Scientist: The target is HPA reductase from Betaproteobacteria: MSAQARPATLSDHTVVPVGFGRVSSEAFKAGMRRVAQGVAIASLARGSERAGLTISSFSSLCADPPRMLACISKTAGAFPFLQRGGNLAINVLAEGQEALALRFSSSSVKGDARFEVGRWETGESGAPVLDDALSVFDGRIKDIVDAGTHVIAVIDVLAVSGQGDKQALLYVDGRFASLATEGVG
The starting design is a 69-residue minibinder: QEFDFDFEMTEEEYIRNLMYQIMNLIYKLMKKIEEGEDSGDGGSEANEEIMRLLERILELLRMLEEAQQ
How does it sit?

Colleague: Its opening loop lays Phe3, Phe5 and Phe7 across the target, while its Met9 makes backbone hydrogen bonds with target Ser105 and Ser107. Its first helix covers target Leu102, and its second rests on target Ala99, with salt bridges to Glu98 and Arg103. These structures, and every gain, loss or tie I describe, are computed rather than measured.

Scientist: N17M changes a first-helix asparagine lying against target Leu102. Pick the right word for this variant's binding: stronger or weaker?

Colleague: Stronger, by prediction, so it becomes the running best. Met17 keeps Leu102 and also reaches target Phe176, while binder Met9 settles against target Ser105. A longer, nonpolar side chain probably suits those two hydrophobic neighbours better than an amide does.

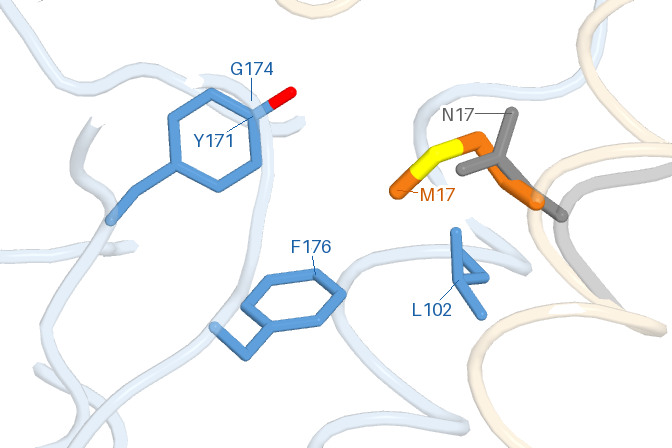
N17M, with the old side chain in gray, the new one in orange, and target Leu102, Tyr171, Gly174 and Phe176 in blue. The close-ups each come from a single predicted structure, whose polar contacts are dashed; only those that persist from model to model count as bonds in the text.

Scientist: Tyr14, in the same helix, contacts target Leu102 and Ser106. Is Y14D likely to be harmful to binding?

Colleague: Yes, it's predicted to be very harmful, and Tyr14 stays. The variant has no reliable pose to read contacts from. I'd infer that it is costly to remove a broad ring and put a charge beside a leucine.

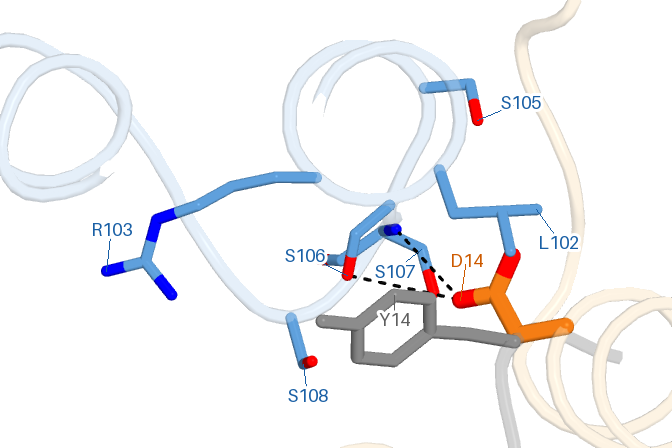
Y14D with target Leu102, Arg103 and Ser105 through Ser108.

Scientist: The loop's Phe3 leans on target Tyr171. Before I put F3W on the order sheet, tell me: does it hurt binding?

Colleague: No, it's essentially neutral in the model, so the running best stands. Trp3 lies against target Lys29 and Met32 instead. The larger ring may simply trade one contact patch for a comparable one.

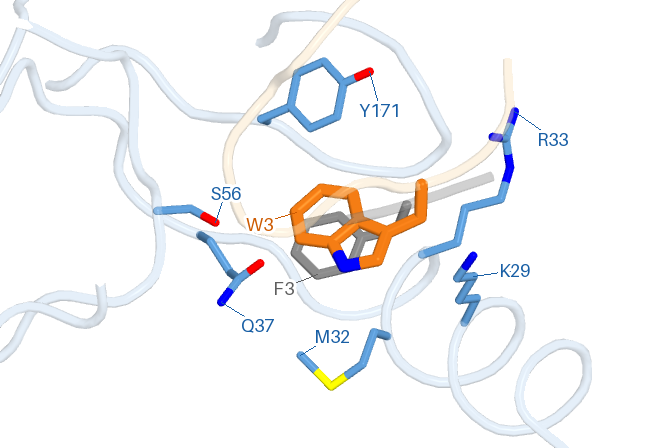
F3W among target residues including Lys29, Met32 and Tyr171.

Scientist: Besides its backbone bonds, the loop's Met9 touches target Leu102 and Ser105. Is binding worse or better with M9F?

Colleague: Better, as computed, and M9F is carried forward. Phe9 keeps the same partners and backbone bonds. Binder Phe3 gains contact with target Gly174, binder Glu11 meets target Ser108, and binder Asp4 makes a backbone hydrogen bond to target Tyr171, though binder Phe7 loses its own to Ser105. Perhaps the rigid ring fits more snugly and shifts how the loop lies.

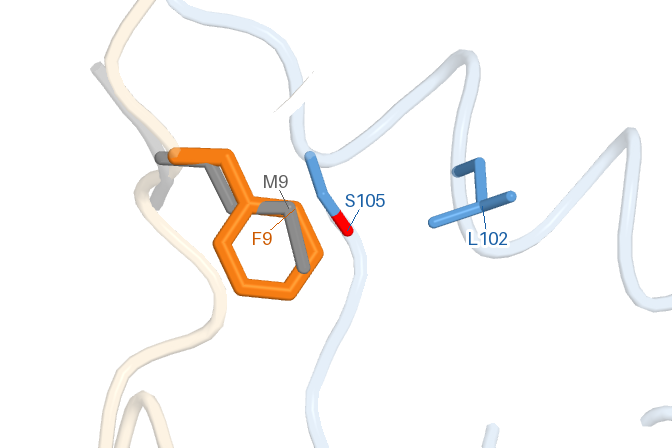
M9F beside target Leu102 and Ser105.

Scientist: Binder Phe3 now sits among target Met32, Arg33, Tyr171 and Gly174. Assess whether the F3Y variant is likely to gain or lose affinity.

Colleague: Likely neither; predicted affinity holds, and Phe3 remains. Tyr3 touches the same residues, suggesting that the ring does the work and the hydroxyl adds little.

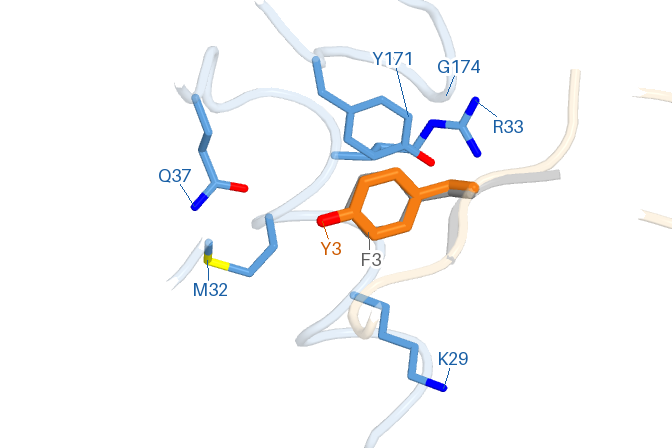
F3Y with target neighbours including Met32, Arg33, Tyr171 and Gly174.

Scientist: Leu18, on the first helix, presses against target Leu102. Does L18M help or hurt?

Colleague: It hurts badly in the prediction, so Leu18 is kept. No dependable bound structure emerges. Since methionine is also hydrophobic, leucine's branched shape may be what matters, either against the target or within the binder's own fold.

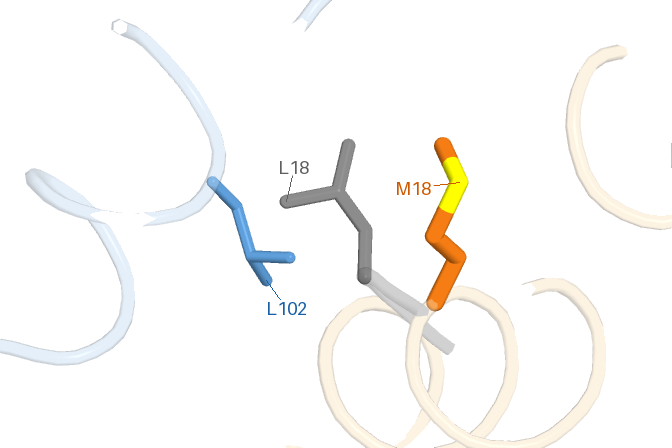
L18M next to target Leu102.

Scientist: Farther along that helix, Lys31 makes no lasting contact with the target. Which word fits binding with K31R: stronger or weaker?

Colleague: Neither; it's modelled as about equal and isn't adopted. Arg31 finds no consistent partner either, so exchanging positive residues here probably leaves the interface alone.

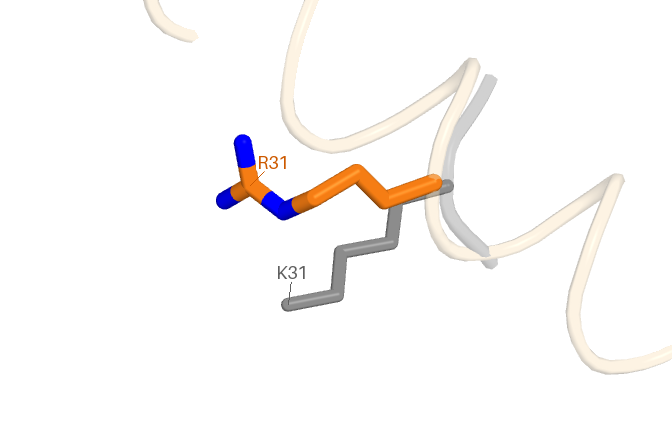
K31R, with no target residue near enough to draw.

Scientist: The loop's Glu8 only grazes target Ser73, Thr75, Ala76 and Ser105. Is E8K likely to harm binding?

Colleague: No, it's expected to be neutral, and Glu8 stays. Lys8 hydrogen-bonds to Ser73 and Thr75, and binder Lys28 gains a salt bridge with target Glu95. Such polar contacts may only repay the cost of displacing water.

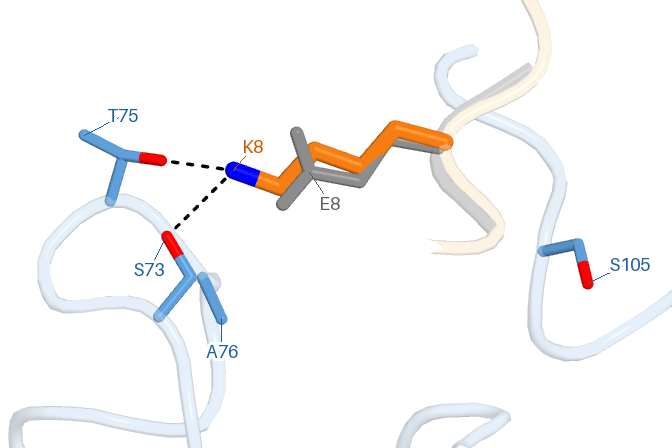
E8K near target Ser73, Thr75, Ala76 and Ser105.

Scientist: The loop's Asp4 has that backbone bond to target Tyr171, and Met63 on the second helix touches target Ala99, Arg103 and Val117. Before I order D4N+M63L, does it hurt binding?

Colleague: No, it's actually predicted to help, and both mutations join the running best. Asn4 keeps the backbone bond, Leu63 touches only Ala99, and binder Phe7 picks up target Val39. Removing a charge or fitting a more compact side chain over Ala99 might help, but neither mutation appears alone, so neither can take the credit.

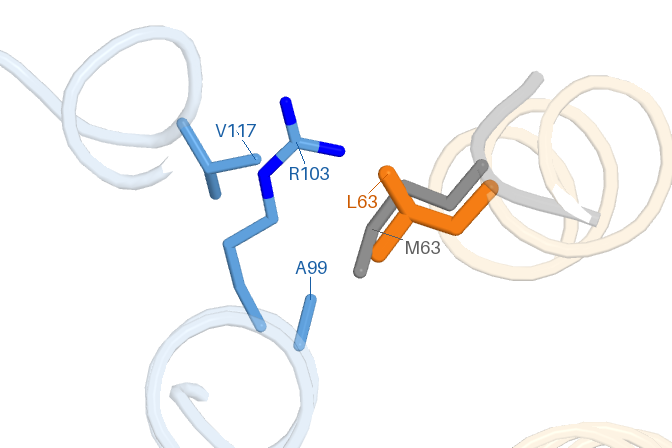
M63L with target Ala99, Arg103 and Val117.

Scientist: The loop's Phe7 nestles among target Val39, Thr54, Ile55, Tyr171 and Phe176, while binder Leu63 rests on target Ala99. Is binding worse or better with F7M+L63Y?

Colleague: Far worse, by prediction, so both are discarded. Met7 loses Ile55, keeps the others and adds a backbone hydrogen bond to target Ser105. Tyr63 touches target Ala99 and Val117. Binder Phe3 and Gln21 gain target Lys29 and Phe176 respectively, while binder Arg56 leaves target Gly96 and binder Glu66 is no longer near target Glu116. Methionine may fill the pocket less well than a ring, or tyrosine may crowd the helix; the two effects can't be separated.

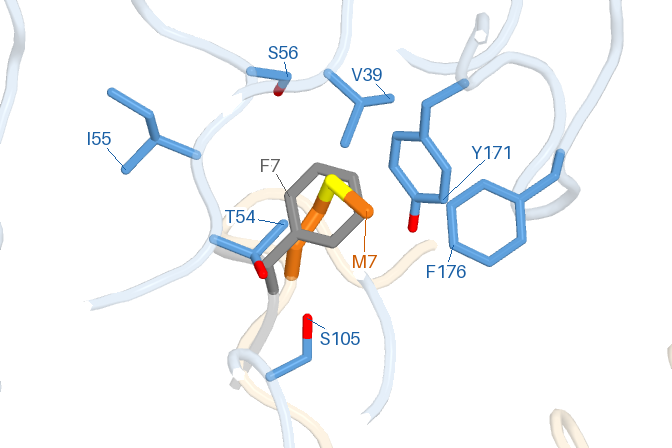
F7M amid target residues including Val39, Thr54, Ile55, Tyr171 and Phe176.

Scientist: Binder Glu8 still brushes target Ser73, Thr75 and Ser105. Is the E8D variant likely to gain or lose affinity?

Colleague: Likely neither; computed affinity holds, and the running best is unchanged. Asp8 skims target Ser105 and Ser107, and binder Phe7 loses target Phe176. With lysine also tolerated, neither charge nor length seems important at position 8.

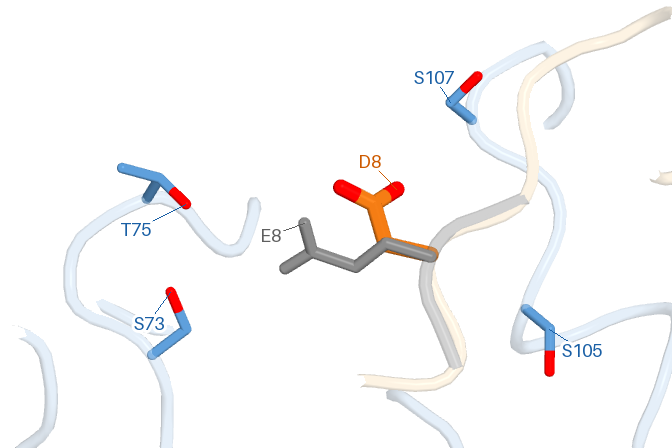
E8D near target Ser73, Thr75, Ser105 and Ser107.

Scientist: Asp6, in the loop, hydrogen-bonds to target His150. Does D6T help or hurt?

Colleague: Neither, according to the prediction, and Asp6 remains. Thr6 gives up that bond and lightly touches target Thr54. Binder Phe3 gains target Asp173, binder Phe5 makes a backbone hydrogen bond to target Ser56, and binder Glu8 bonds to target Ser73, while binder Phe7 loses target Ile55. The His150 bond may be dispensable, or the new contacts may compensate.

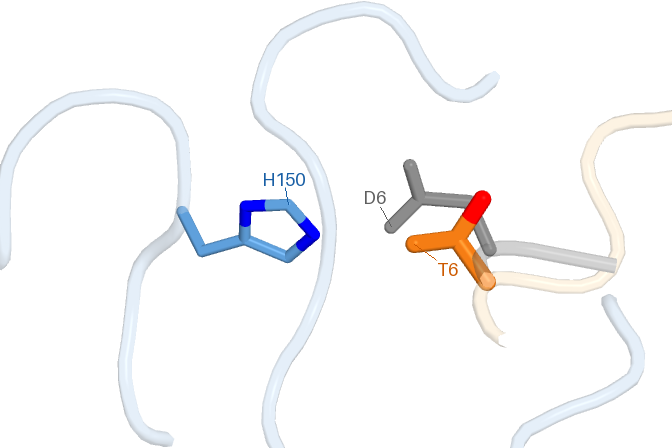
D6T beside target His150.

Scientist: On the first helix, Tyr14 lies on target Leu102 and Ser106, and Tyr20 on target Arg175. Pick the word for binding with Y14Q+Y20R: stronger or weaker?

Colleague: Much weaker, as modelled, so both tyrosines stay. Gln14 keeps both neighbours and hydrogen-bonds to Leu102's backbone. Arg20 trades Arg175 for a bond to the backbone of target Gly174, and binder Gln21 bonds to target Glu98. These hydrogen bonds apparently can't replace aromatic packing. That fits Y14D, but Arg20 also brings a positive charge near Arg175, so either mutation could be responsible.

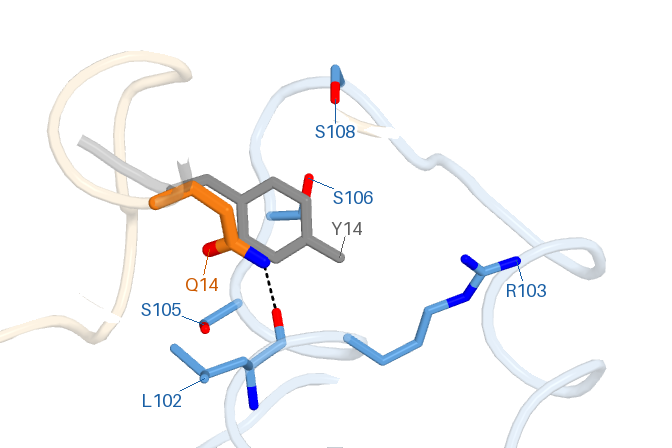
Y14Q with target Leu102, Arg103, Ser105, Ser106 and Ser108.

Scientist: L18A shortens the first-helix leucine that meets target Leu102. Is it likely to be harmful to binding?

Colleague: Yes, a large loss is predicted, and Leu18 stays. The variant can't be placed on the target with confidence. Alanine probably leaves a gap; taken with L18M, this suggests the position needs both leucine's bulk and its shape.

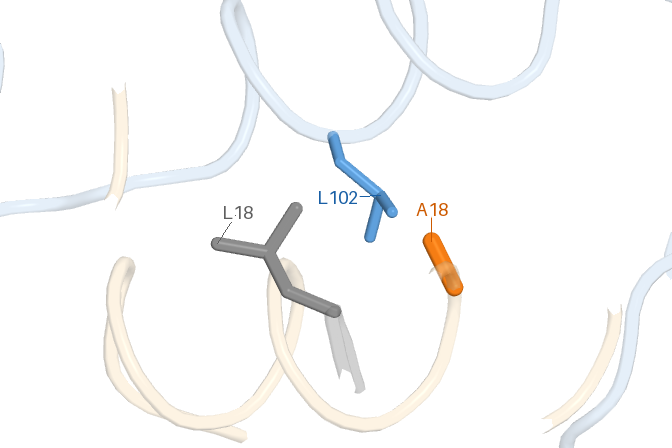
L18A, laid onto the earlier design's pose, beside target Leu102.

Scientist: First-helix Gln21 touches target Glu98. Second-helix Glu66 forms a salt bridge with target Arg103 but sits near the like-charged target Glu116. Before Q21N+E66D goes on the order sheet, does it hurt binding?

Colleague: No, it's computed to be essentially neutral, and it isn't carried forward. Asn21 only grazes target Glu98, Leu102 and Phe176, Asp66 scarcely reaches Arg103, and binder Phe7 loses target Val39. Relief from repulsion might offset the lost salt bridge, or these polar contacts may contribute little.

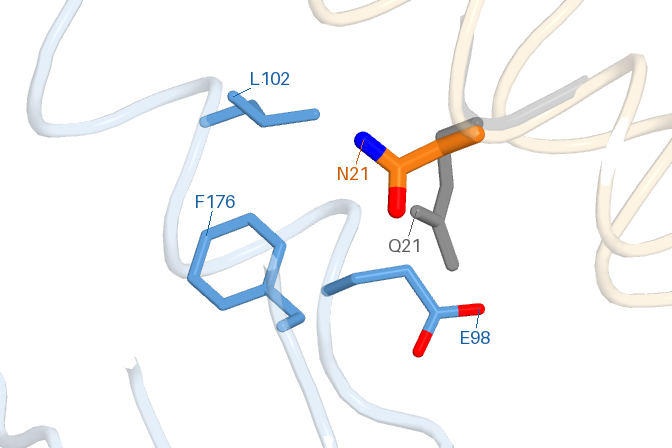
Q21N with target Glu98, Leu102 and Phe176.

Scientist: Which design comes out best overall?

Colleague: The one carrying D4N+M9F+N17M+M63L, which is predicted to bind far better than the start and has a confidently modelled interface: QEFNFDFEFTEEEYIRMLMYQIMNLIYKLMKKIEEGEDSGDGGSEANEEIMRLLERILELLRLLEEAQQ

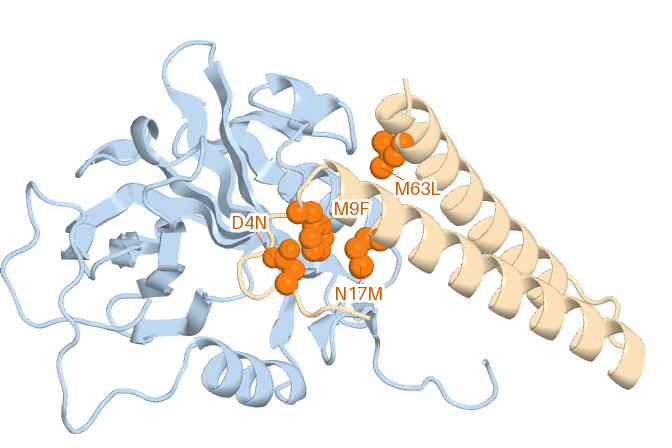
The whole final complex, with the target pale blue, the binder pale orange and the side chains that differ from the start as orange spheres.

Scientist: So what does this target want from a binder?

Colleague: The predictions favor well-fitted hydrophobic side chains around target Leu102: the binder's Phe9, Tyr14, Leu18 and Met17, which also reaches target Phe176. The favored loop makes backbone bonds to target Ser105, Ser107 and Tyr171, and accepts phenylalanine, tyrosine or tryptophan at position 3. They also favor binder Phe7 in the pocket by target Ile55, Tyr20 against target Arg175, Leu63 over target Ala99, and Asn4 in the loop, though that evidence comes only from paired mutations.

Binder positions 6, 8 and 31 tolerate the substitutions tried, as do 21 and 66 together. The predictions argue against replacing Leu18, putting a short, charged residue at position 14, or giving up aromatic packing for extra hydrogen bonds.